The target is a YCII-related domain-containing protein from Bacteroidota, possibly a single domain of it. Its site is a methionine-rich helical surface with neighbouring loops, and the binder is a nanobody.

Target sequence: MKEFALIFRMDITTKEAQPTEEQMRGYMEQWMSWINYIDQEGQLVEGGNHFSREGRVLKAGKSIIEGPYIADGNSIAGYILIRATDMDDATRVAEKCPILQGENTSVEIRELGQPG

Starting nanobody: EVQLVESGGGLVQPGGSLRLSCAASGFTSRIYFSYWVRQAPGKGLEWVATIFKEIGFEYYVDSVKGRFTISRDNAKKSLYLQMNSLRAEDTAVYYCARHVYDPDSDDPDDRFKDYRGQGTLVTVSS

The site centres on target residues E21 to Q40, flanked by loops around P19 and N49. Numbering is sequential along each chain, not an antibody scheme. All structures and binding effects here are computed; none is measured. Each mutant is compared with the parent sequence, the best design up to that point.

## Mutant 1: positions 33 and 52

The edits are F to M at position 33 in CDR1 and F to H at position 52 in CDR2. Both phenylalanines touch target M28 and M32, and F52 also reaches target W31 and I35. With these edits, predicted binding is diminished. Both new residues keep the methionine contacts, but H52 loses the other two, suggesting that a smaller, polar ring covers this hydrophobic patch less well.

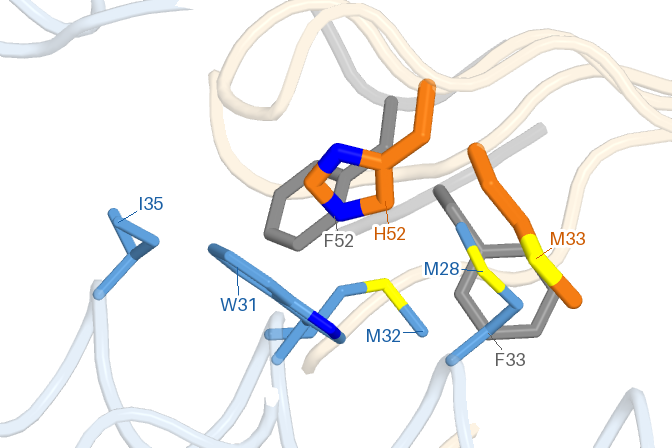
F to M at position 33 and F to H at position 52, old side chains gray and new orange, with target M28, W31, M32 and I35 in blue. In every panel, a dashed line is a polar contact in that particular model; the text counts only contacts that most of the models share.

## Mutant 2: positions 52 and 112

F to W at position 52 accompanies F to R at position 112 in CDR3. F52 covers the hydrophobic patch, while F112 rests against target E29 and M32. This variant is predicted to bind far worse. No reliable complex emerges, so crowding by tryptophan and a misplaced charge are only possibilities.

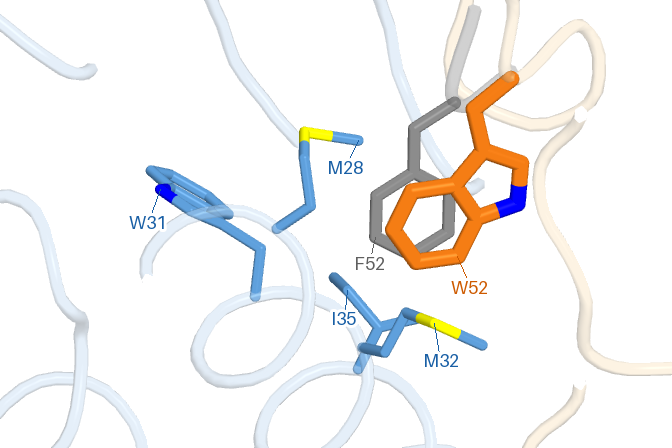
F to W at position 52, beside target M28, W31, M32 and I35.

## Mutant 3: positions 56 and 58

CDR2 receives G to N at position 56 and E to I at position 58. The G56 backbone hydrogen-bonds to target H50; E58 has no lasting contact. The variant shows essentially unchanged predicted binding, and the parent sequence stays. N56 touches and hydrogen-bonds to target N49, perhaps an even trade, while I58 finds no steady partner.

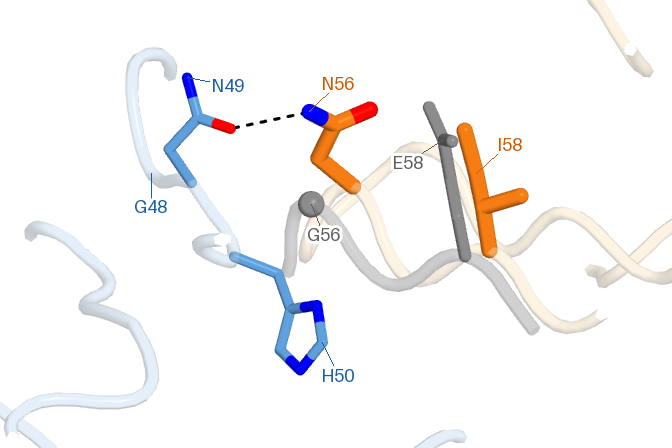
G to N at position 56 and E to I at position 58, with target G48, N49 and H50.

## Mutant 4: positions 33 and 100

F to Y at position 33 comes with V to T at position 100 in CDR3. F33 lies against target M28 and M32, and V100 only grazes the latter. With both edits, modelled binding is enhanced, and they enter the parent sequence.

The new residues keep those contacts. Binder Y35 gains a hydrogen bond to target R25, while binder W47 leaves that arginine and binder Y59 loses its bond to target Q18. The added hydroxyls may reorganize nearby polar contacts while preserving packing.

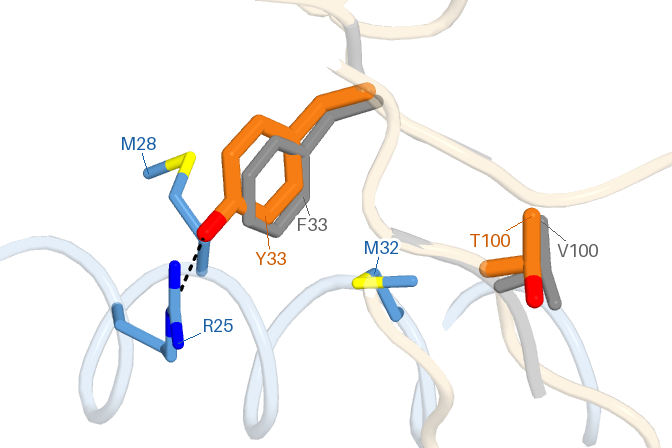
F to Y at position 33 and V to T at position 100, with target R25, M28 and M32.

## Mutant 5: positions 54 and 111

The edits are E to K at position 54 in CDR2 and R to Y at position 111 in CDR3. E54 brushes target G48 and I80; R111 has no steady partner. This variant is expected to bind better and becomes the parent sequence.

K54 contacts target I35 and forms a salt bridge with target E46, while Y111 stays unengaged. Binder Y101 gains target S33, and binder G56 loses its backbone bond. A positive charge plausibly suits this acidic edge, though neither edit is tested alone.

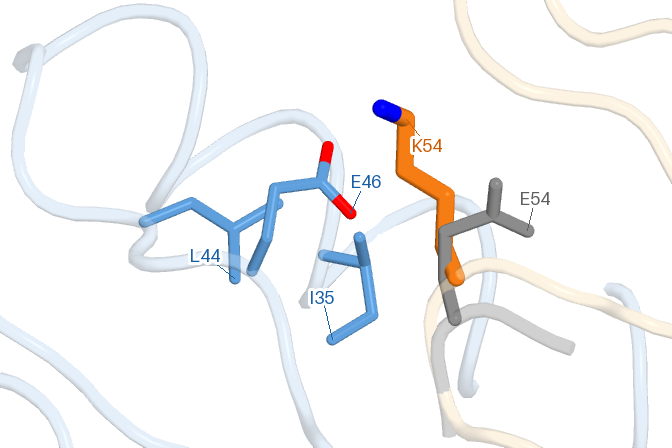
E to K at position 54, with target I35, L44 and E46.

## Mutant 6: positions 56 and 57

G to I at position 56 joins F to Y at position 57 in CDR2. G56 skims target G48 to H50, and F57 touches target M24, M28 and H50. The variant shows much poorer predicted binding. I56 takes over the H50 contact from position 57, and binder framework residues W47 and V61 lose contacts along target Q18 to T20. The added bulk may shift the nanobody.

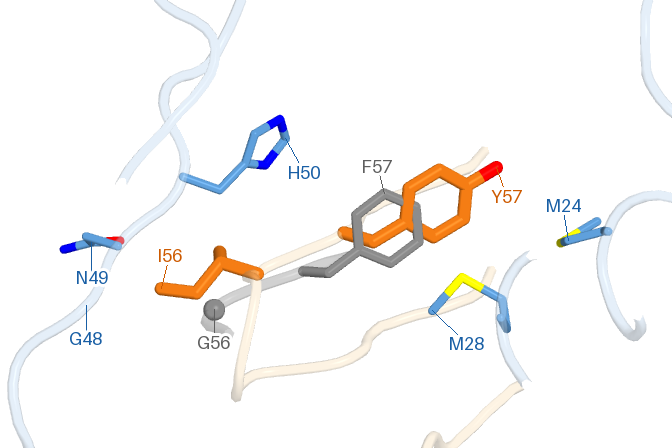
G to I at position 56 and F to Y at position 57, with target M24, M28 and G48 to H50.

## Mutant 7: positions 55 and 99

This mutant has I to N at position 55 in CDR2 and H to L at position 99 in CDR3. I55 nestles against target W31, I35 and I80. H99 touches target R25, E29 and M32, hydrogen-bonding to the glutamate. With these edits, predicted binding is greatly diminished, leaving no dependable pose. Each edit may mismatch its surroundings: asparagine brings polarity to a greasy patch, and leucine's side chain cannot hydrogen-bond.

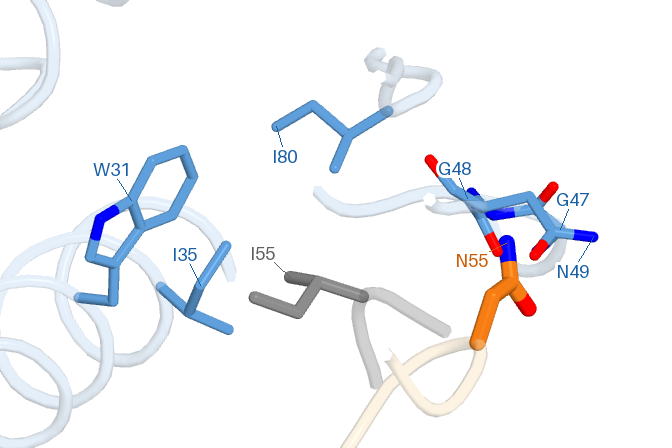
I to N at position 55, laid onto the parent's pose near target W31, I35 and I80.

## Mutant 8: positions 55 and 57

I to R at position 55 is paired with F to L at position 57. I55 contacts target W31, I35 and I80; F57 contacts target M24, M28 and H50. The variant is predicted to bind far worse. Its placement is uncertain, but burying a charge and removing an aromatic ring could both be costly.

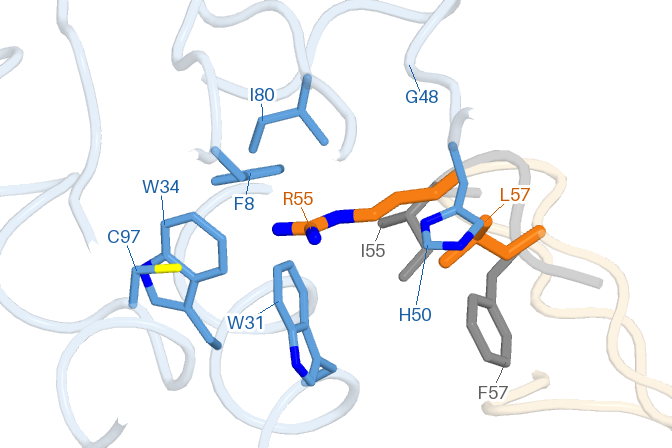
I to R at position 55 and F to L at position 57, laid onto the parent's pose near target W31, H50 and I80.

## Mutant 9: positions 33 and 101

The edits are Y to H at position 33 and Y to W at position 101 in CDR3. In the parent sequence, Y33 touches target M28 and M32 and hydrogen-bonds to target R25; Y101 lies along target M32, S33 and N36. The variant shows much poorer computed binding.

Target R25 loses its bonds to binder positions 33 and 35, W101 misses target S33, and binder K65 approaches the like-charged target R53. Lost bonds and repulsion may both contribute.

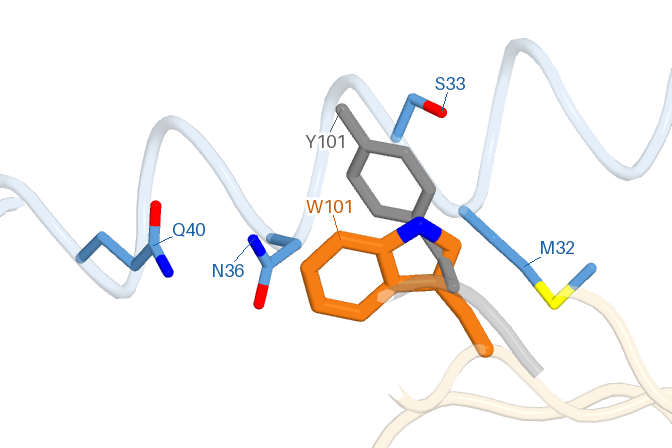
Y to W at position 101, with target M32, S33, N36 and Q40.

## Mutant 10: positions 32 and 56

Y to F at position 32 in CDR1 accompanies G to N at position 56. Y32 grazes target M32, and G56 skims target G48 to H50. With these edits, predicted binding is enhanced, and both are carried forward.

F32 remains peripheral, while N56 touches target N49 and hydrogen-bonds to the target G48 backbone. Binder K54 gains target L44 and a salt bridge to target D39, although some packing elsewhere is lost. Better anchoring of CDR2 may explain the gain. However, N56 brings no net benefit in mutant 3, so the partner edit or background probably matters.

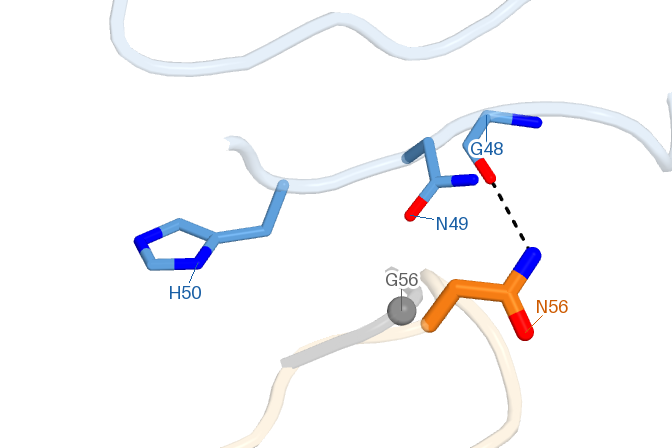
G to N at position 56, with target G48, N49 and H50.

## Mutant 11: positions 52 and 57

F to D at position 52 joins F to Y at position 57. F52 covers target M28, M32 and I35; F57 meets target M28 and H50. This variant is expected to bind far worse and cannot be placed reliably. Aspartate probably suits the nonpolar surface poorly, though Y57, shared with mutant 6, may also hurt.

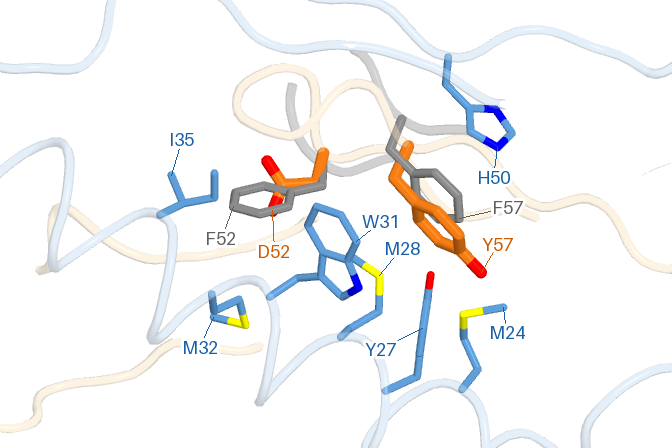
F to D at position 52 and F to Y at position 57, laid onto the parent's pose near target M28, M32, I35 and H50.

## Mutant 12: positions 101 and 112

CDR3 receives Y to L at position 101 and F to S at position 112. Y101 touches target M32, S33 and N36; F112 touches target E29 and M32. The variant shows poorer predicted binding. L101 loses target S33, S112 trades packing for a hydrogen bond to target E29, and binder R30 loses its salt bridge to target D39. New contacts here and elsewhere apparently cannot replace the rings.

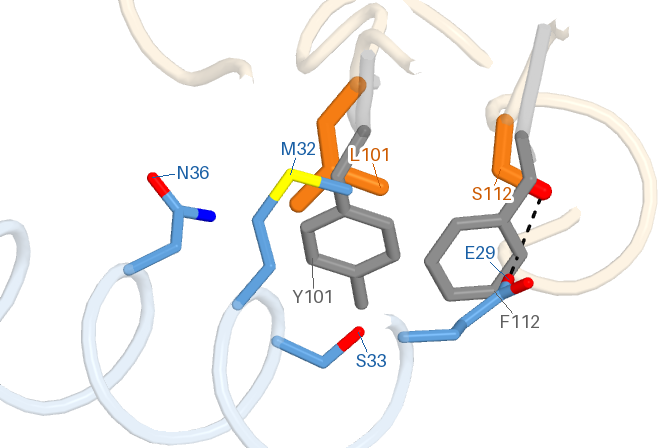
Y to L at position 101 and F to S at position 112, with target E29, M32, S33 and N36.

## Mutant 13: positions 33 and 58

Y to D at position 33 comes with E to H at position 58. Y33 rests on target M28 and M32, while E58 brushes target H50. With these edits, modelled binding falls sharply. No trustworthy structure results, but a carboxylate against methionines is a plausible cause.

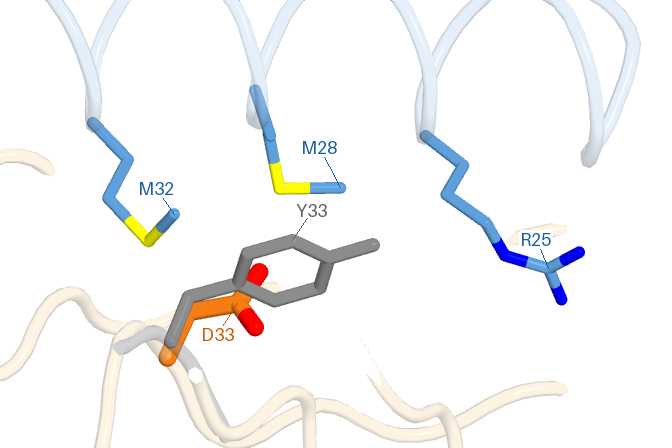
Y to D at position 33, with target R25, M28 and M32.

## Mutant 14: positions 54 and 99

The edits are K to A at position 54 and H to L at position 99. K54 pairs with target D39 and touches target L44; H99 contacts target R25 and hydrogen-bonds to target E29. The variant is predicted to bind far worse. Its pose is unresolved, perhaps because both polar anchors are gone.

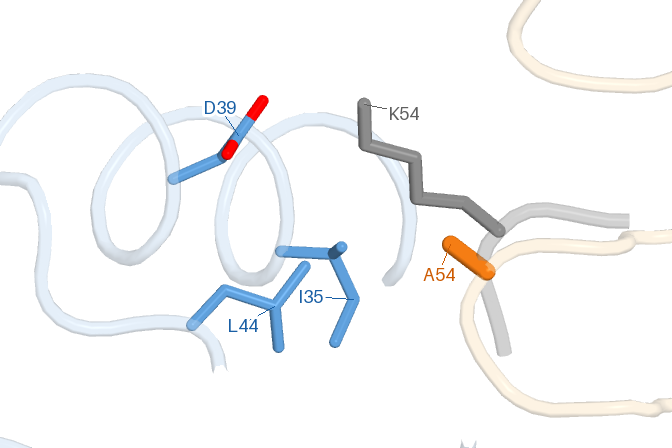
K to A at position 54, with target I35, D39 and L44.

## Mutant 15: positions 33 and 56

Y to K at position 33 accompanies N to Q at position 56. Y33 contacts target M28 and M32, and N56 engages target G48 and N49. The variant shows much poorer computed binding, with no credible pose. Lysine may pack badly and repel target R25, while glutamine may be too long for the backbone bond.

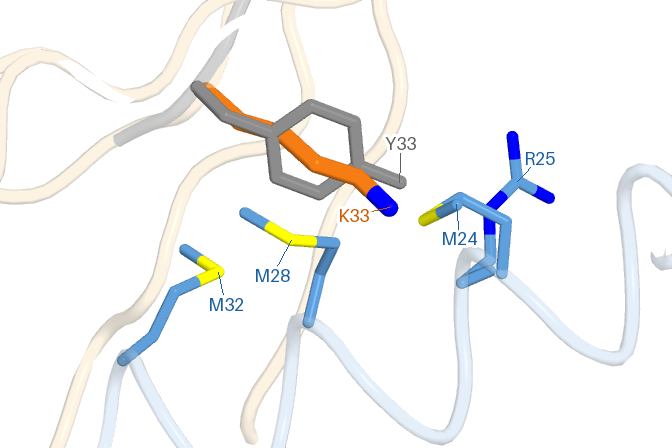
Y to K at position 33, laid onto the parent's pose near target M24, R25, M28 and M32.

## Mutant 16: positions 55 and 112

I to D at position 55 joins F to N at position 112. I55 touches target I35 and I80; F112 touches target E29 and M32. With these edits, predicted binding is greatly diminished. The new contacts cannot be assigned, but making both hydrophobic residues polar probably removes useful packing.

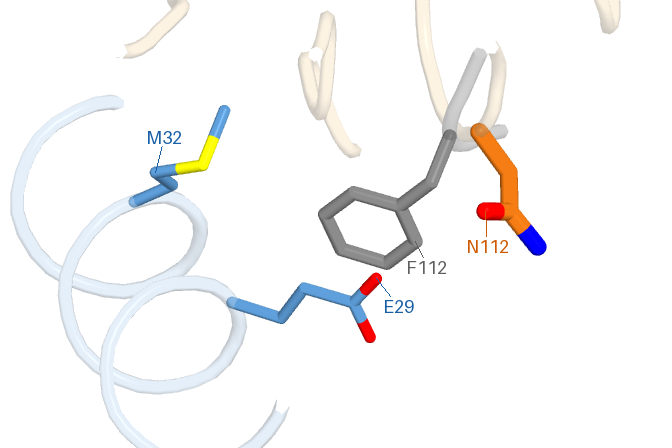
F to N at position 112, laid onto the parent's pose near target E29 and M32.

## Mutant 17: positions 33 and 56

Y to Q at position 33 is paired with N to E at position 56. Y33 covers target M28 and M32, while N56 bonds to the target G48 backbone. This variant is expected to bind far worse and has no reliable pose. Possibly glutamine cannot match the ring's packing, and glutamate cannot replace asparagine as a hydrogen-bond donor.

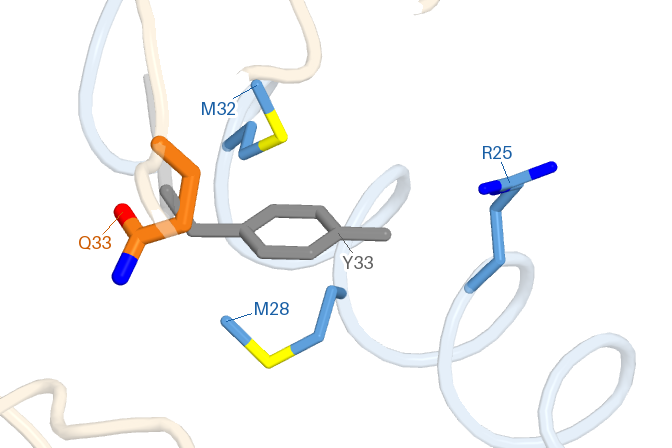
Y to Q at position 33, laid onto the parent's pose near target R25, M28 and M32.

## The resulting design

The best design is mutant 10, predicted to bind far better than the start. It carries the new residues F32, Y33, K54, N56, T100 and Y111.

Final sequence: EVQLVESGGGLVQPGGSLRLSCAASGFTSRIFYSYWVRQAPGKGLEWVATIFKKINFEYYVDSVKGRFTISRDNAKKSLYLQMNSLRAEDTAVYYCARHTYDPDSDDPDDYFKDYRGQGTLVTVSS

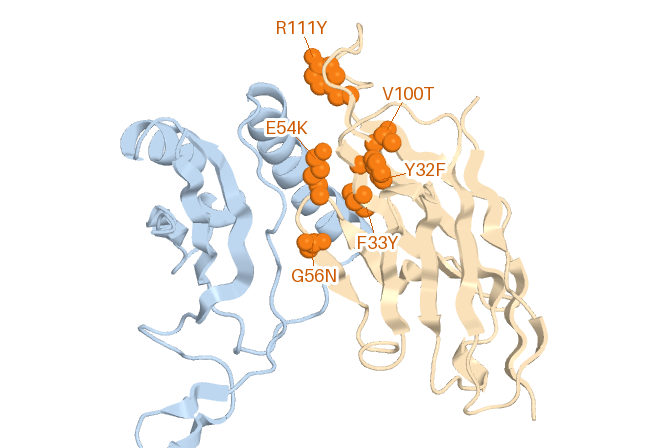
The whole final complex, target pale blue and binder pale orange, with side chains that differ from the start as orange spheres.

The predictions favor a hydrophobic centre over target M28, M32 and I35: aromatic rings at binder positions 33, 52, 57, 101 and 112, with isoleucine at 55. Binder W47 and Y59 extend this cover to target P19 and M24.

Around that centre, they favor matched polar partners. Binder R30 and K54 pair with target D39, binder H99 with target E29, binder Y35 and D114 with target R25, and binder N56 with the target G48 backbone.

They disfavor charged or smaller polar replacements in the centre, leucine at 99, and side chains bulkier than asparagine at 56. Mutants with larger aromatics at 52, 57 or 101 also fare poorly. Because every mutant carries two edits, these preferences are inferences from pairs.